# Side-chain chemistry at a nanobody interface with an ASCH domain

The starting design was a nanobody (VHH) that lay across the strands and neighbouring loops of an ASCH domain-containing protein from Candidatus Pacearchaeota. All structures were computer models, and the effects on binding were predicted from them rather than measured.

Target: MKIKSSKPIGKIVKGDKMKVNGKELVVDAHYVFEDYKTTKEMLIELYDPKAKEDAGDFQLRYFDDQVEDTIKFYELKVIVYEDVEIKSLEW

Starting binder: QLQLVESGGGLVQAGGSLRLSCTASGSYDRIGWFRQGPGKEREFVAVIKSSTGRKYYVDSVKGRFTISRDNAKNTLYLQMNSLKSEDTAVYYCAAVTRWGGTDFDYWGKGTRVTVSS

Residues are numbered sequentially along each chain, not by an antibody scheme, and belong to the binder unless marked as the target's. K49, R54 and R98 formed salt bridges with target E45, D57 and E34, respectively, while F44 and F104 rested against target I79. Each mutant was compared with its parent, the best design up to that point.

## The CDR3 loop and the target's strands

G100Y was predicted to impair binding. The glycine backbone had hydrogen-bonded to target Y31, Q59 and R61, and the mutant could not be placed reliably. Such a close approach probably left no room for a ring.

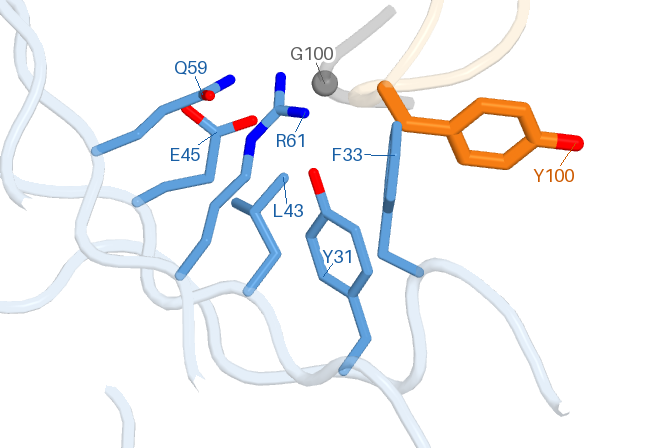
G100Y laid onto the parent's pose, with the old residue gray, the new one orange, and target residues including Y31, Q59 and R61 blue. Throughout, dashed lines are the polar contacts of just the one model drawn; a bond that most other predictions lack is treated as absent in the text.

R98Y underperformed in silico, leaving its position on the target uncertain. Arginine had lain against target F33, bonded to its backbone and paired with target E34, a charge pairing that tyrosine could not supply.

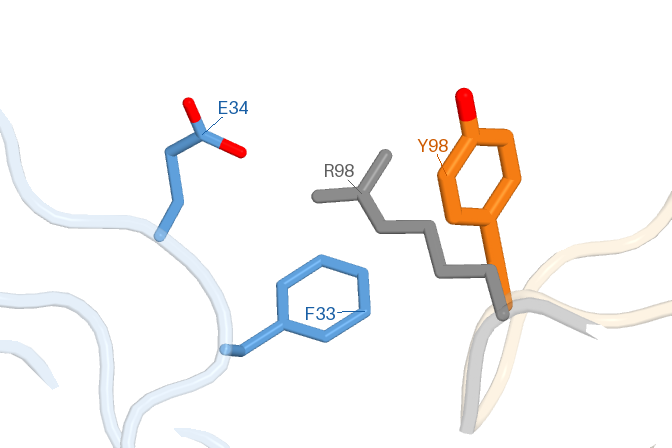
R98Y beside target F33 and E34.

## The CDR2 region and its neighbours

With R54F, the modelled interface deteriorated. Arginine had formed a salt bridge with target D57 and hydrogen bonds to nearby target backbone. Phenylalanine could offer neither, which may explain why no dependable pose emerged.

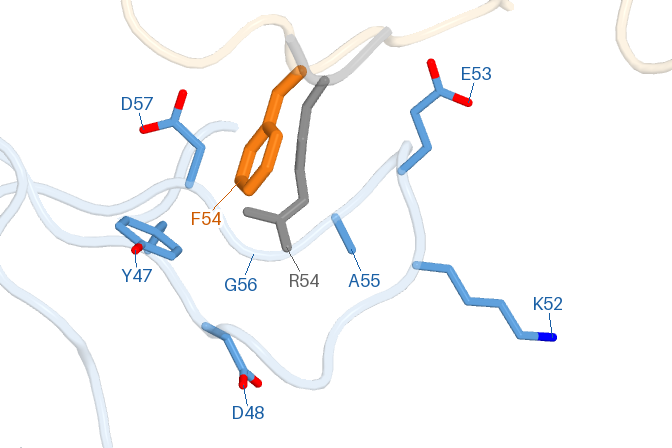
R54F near target D48, A55, G56 and D57.

V47F was predicted to weaken binding. Valine had only grazed target V78 and I79, and the mutant had no trustworthy placement, suggesting that light contact did not mean space for a ring.

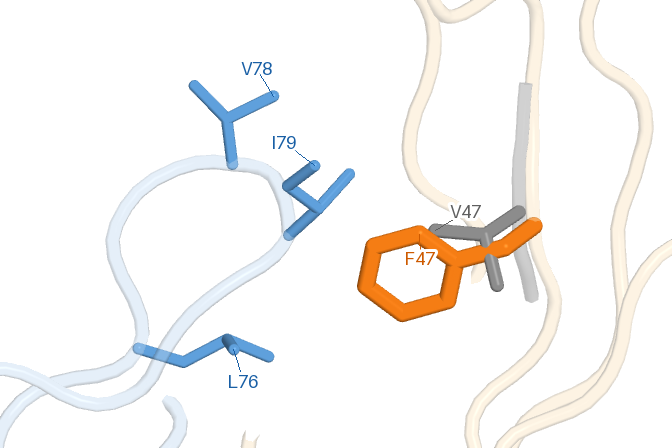
V47F facing target L76, V78 and I79.

S51R outperformed the parent in silico and was carried forward. Serine's hydrogen bond to target D28 gave way to glancing contacts, and K55 lost its backbone bond to target D54. These contacts did not explain the gain.

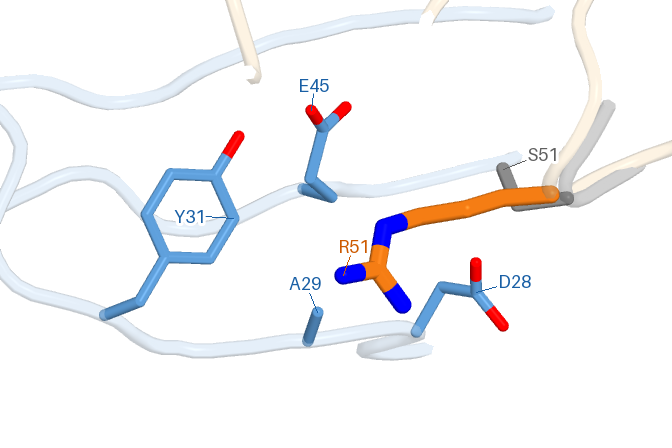
S51R near target D28, A29, Y31 and E45.

Together, R54W, W99Y and F104V made the modelled interface deteriorate sharply. The original residues had provided a polar network around target D57 and packing against target Y31 and I79. No reliable pose remained, and no single mutation could be blamed.

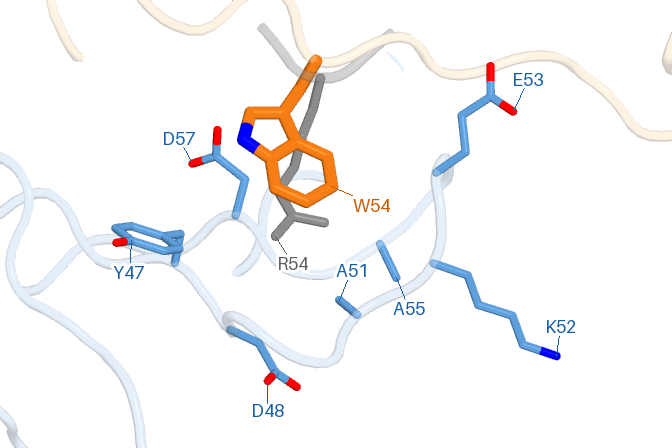
R54W near target D48, A51, A55 and D57.

D29N, V47F and G101F underperformed badly in silico, with no convincing placement. D29 had sat near the like-charged target E45, and G101 had brushed target F33 and Y81. V47F had been unfavorable alone, but the other mutations' shares were unknown.

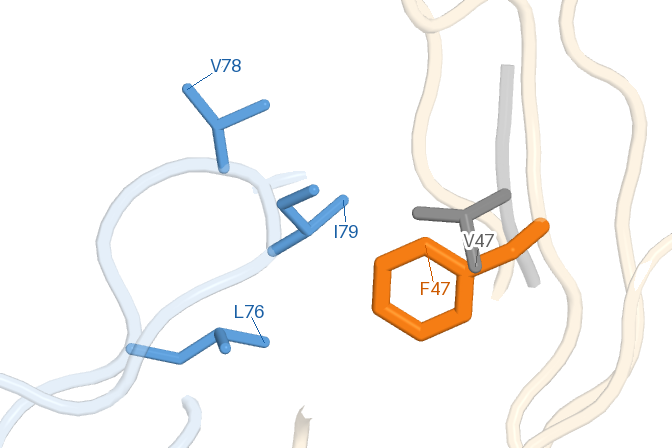
V47F beside target L76, V78 and I79.

R54Q was predicted to impair binding severely. Glutamine could still donate hydrogen bonds, but it lacked the reach and charge that had linked arginine to target D57, a plausible reason for the mutant's unresolved pose.

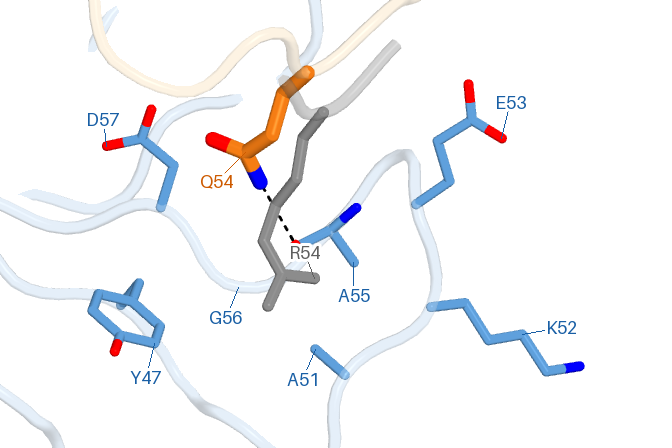
R54Q near target A51, K52, A55 and D57.

The combination of R51N, T52R and R54T underperformed in silico. N51 bonded to target D28, R52 took over the salt bridge to target D57, and T54 hydrogen-bonded to that same aspartate. However, R30 lost its bond to target I79, and G100 its bonds to target Y31 and Q59. Sensible local chemistry apparently came at a cost elsewhere.

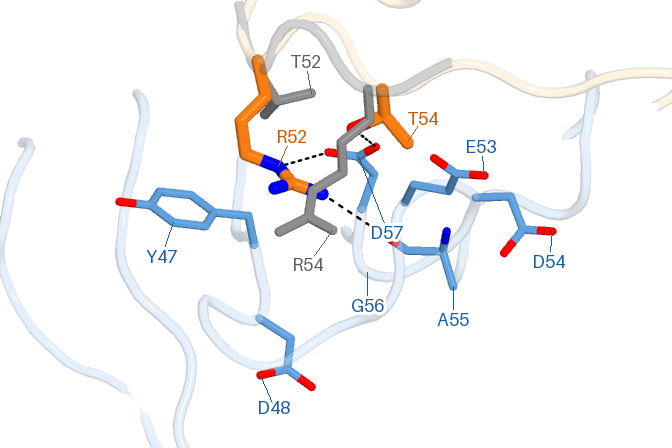
R54T and T52R near target Y47, D54, A55 and D57.

## Around target E45

The modelled interface deteriorated greatly with K49Y. Lysine had paired with target E45, lain against target D57 and bonded to target Y81. The mutant could not be positioned with confidence, perhaps because a bulky neutral ring fitted poorly between these acids.

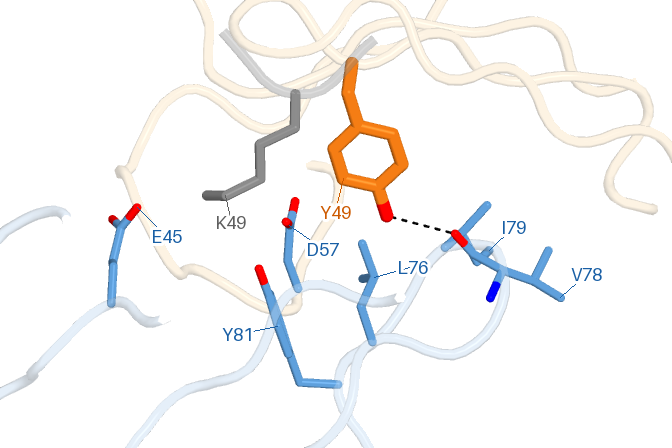
K49Y among target E45, D57 and Y81.

D29Y was predicted to improve binding and joined S51R in the parent. Aspartate had held a negative charge near target E45, whereas tyrosine packed against that residue and hydrogen-bonded to target E45, Q59 and Y81. Replacing repulsion with hydrogen bonds probably helped. Nearby, the salt bridge to target D57 passed from R54 to K49.

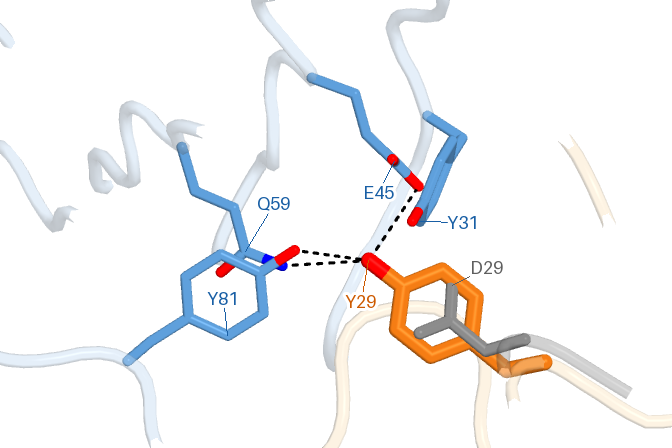
D29Y among target Y31, E45, Q59 and Y81.

## The target's loops

K55H, Y56V and T102L together underperformed by a wide margin in silico. H55 still touched target E53, but V56 no longer packed against target L76, nor L102 against target V80. Y29 and R30 also lost contacts, so the damage could not be traced to one position.

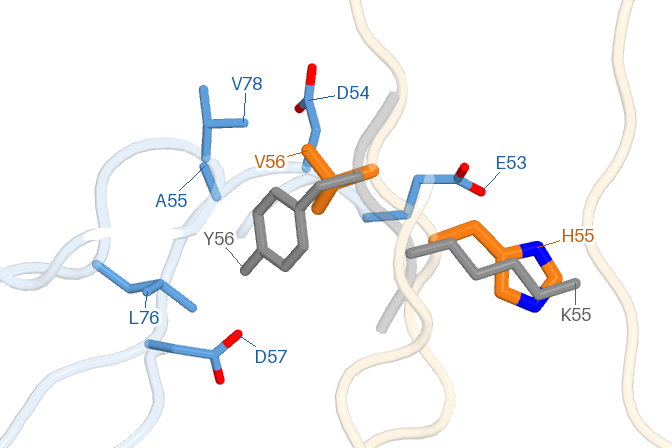
Y56V and K55H near target E53, D54, L76 and V78.

With R30M, Y56A and W99M, the modelled interface improved, and all three were kept. M30 gave up arginine's backbone bonds to target V78 and I79, A56 retained packing only with target V78, and M99 replaced tryptophan against target Y31. R54 and T102 gained packing against target D57 and I79, respectively, but lost other contacts. This mixed picture did not clearly explain the result.

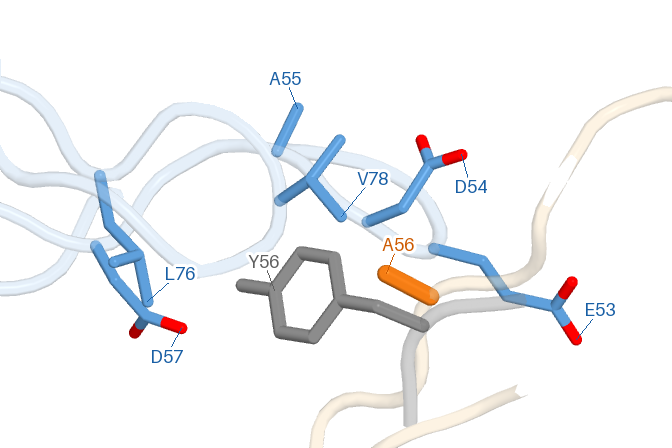
Y56A near target D54, L76 and V78.

R54W alone left predicted binding about the same and was not kept. Tryptophan traded arginine's salt bridge and backbone bond for broad packing that included target E53, D57, L76 and V78. That packing may have compensated, perhaps using space opened by A56, which the earlier mutants at this position lacked.

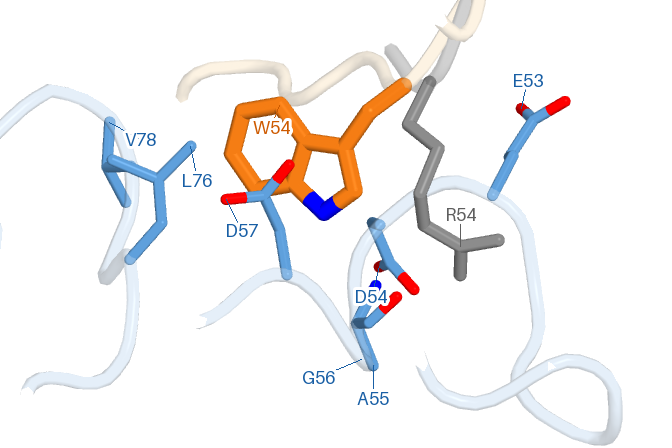
R54W among target E53, D54, A55, D57, L76 and V78.

R51S, R54Q and A56Y were jointly predicted to impair binding greatly. S51 bonded to target D28 and Y56 packed against target D54, A55 and L76, but Q54 lacked the salt bridge to target D57. Its earlier result made R54Q a likely contributor.

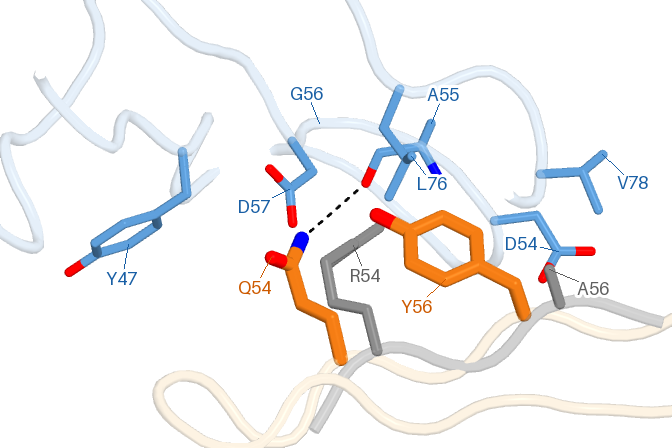
R54Q and A56Y near target D54, A55, D57 and L76.

## From target D28 across to E53

On its own, R51S outperformed the parent in silico and was retained. Arginine had formed a salt bridge with target D28 but sat near the positive target K14, while serine bonded to target D28 without that repulsion. The K14 contact had not appeared when arginine was introduced, so the preference at this position probably depended on the surrounding mutations.

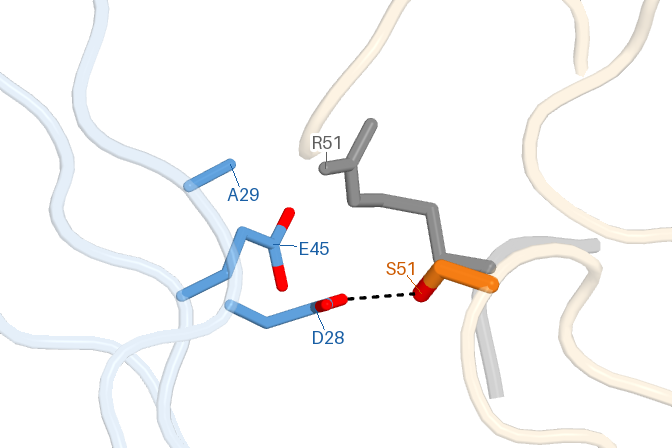
R51S near target D28, A29 and E45.

M99R roughly matched the parent in silico, so methionine stayed. Both side chains lay against target Y31, suggesting that this contact needed a packing surface more than a particular charge.

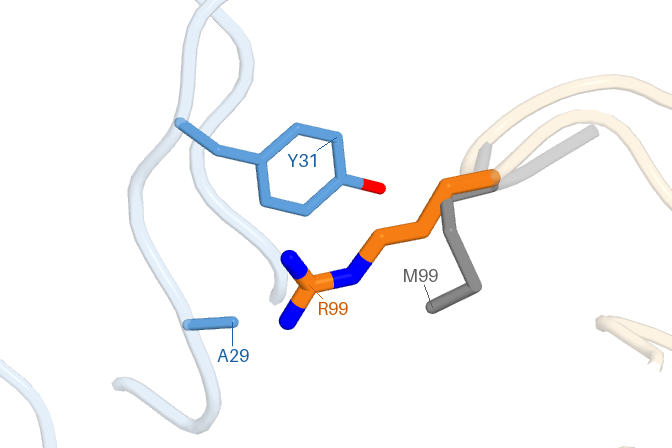
M99R beside target A29 and Y31.

Y29D made the modelled interface deteriorate markedly. Tyrosine's hydrogen bonds disappeared, a negative charge returned beside target E45, and R54 lost a bond to the backbone of target D54. The reversal supported the earlier reading of position 29.

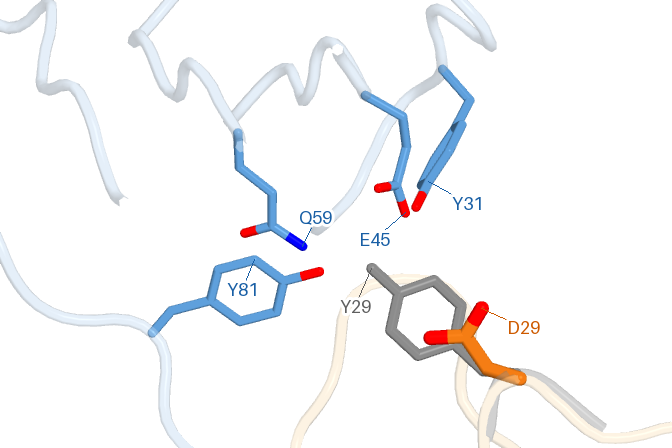
Y29D among target Y31, E45, Q59 and Y81.

K55L had little effect on predicted binding and was not adopted. The backbone bond to target E53 was lost and leucine merely skimmed the loop, implying that this contact contributed little.

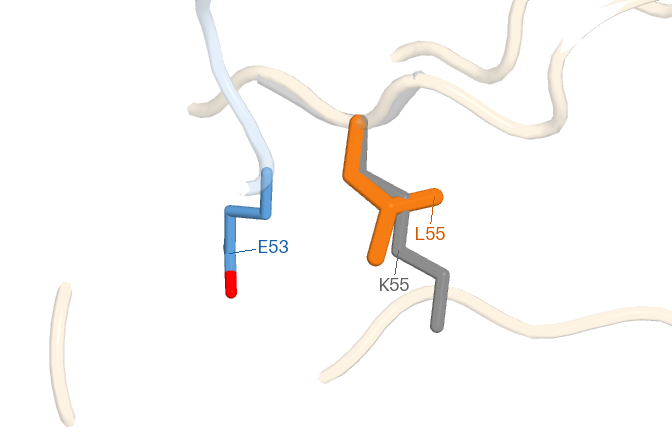
K55L beside target E53.

## The interface as a whole

The best design carried D29Y, R30M, Y56A and W99M, with serine restored at position 51. It far outperformed the starting design in silico, and its interface was modelled with confidence.

Final binder: QLQLVESGGGLVQAGGSLRLSCTASGSYYMIGWFRQGPGKEREFVAVIKSSTGRKAYVDSVKGRFTISRDNAKNTLYLQMNSLKSEDTAVYYCAAVTRMGGTDFDYWGKGTRVTVSS

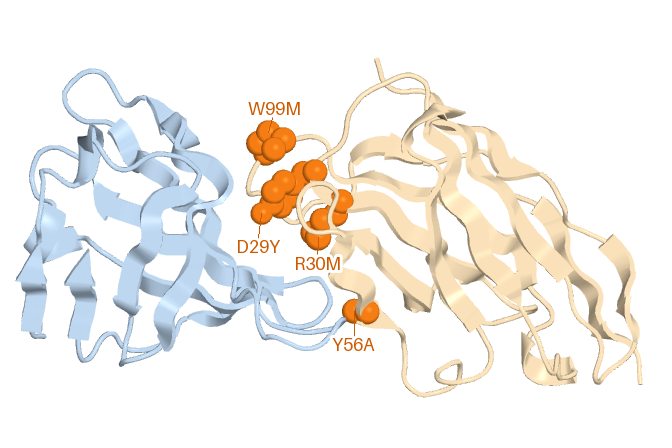
The final complex, with the target pale blue, the binder pale orange, and side chains that differ from the start as orange spheres.

The predictions favored long, positive side chains facing the target's acids: K49 at target E45 and D57, and R98 at target E34. Position 29 preferred a neutral, hydrogen-bonding tyrosine beside target E45, and glycine at 100 brought the backbone up to target Y31, Q59 and R61. Arginine suited position 54, where it ended up bonding to target backbone, although tryptophan matched it in a parent containing A56.

Around these polar contacts, F44, V47, A56 and F104 covered target V78 and I79 with nonpolar side chains. Positions 55 and 99 tolerated the single mutations tried, and position 51 depended on context. The predictions argued against aspartate at 29, glutamine or phenylalanine at 54, and the aromatic replacements tried at 47, 49, 98 and 100.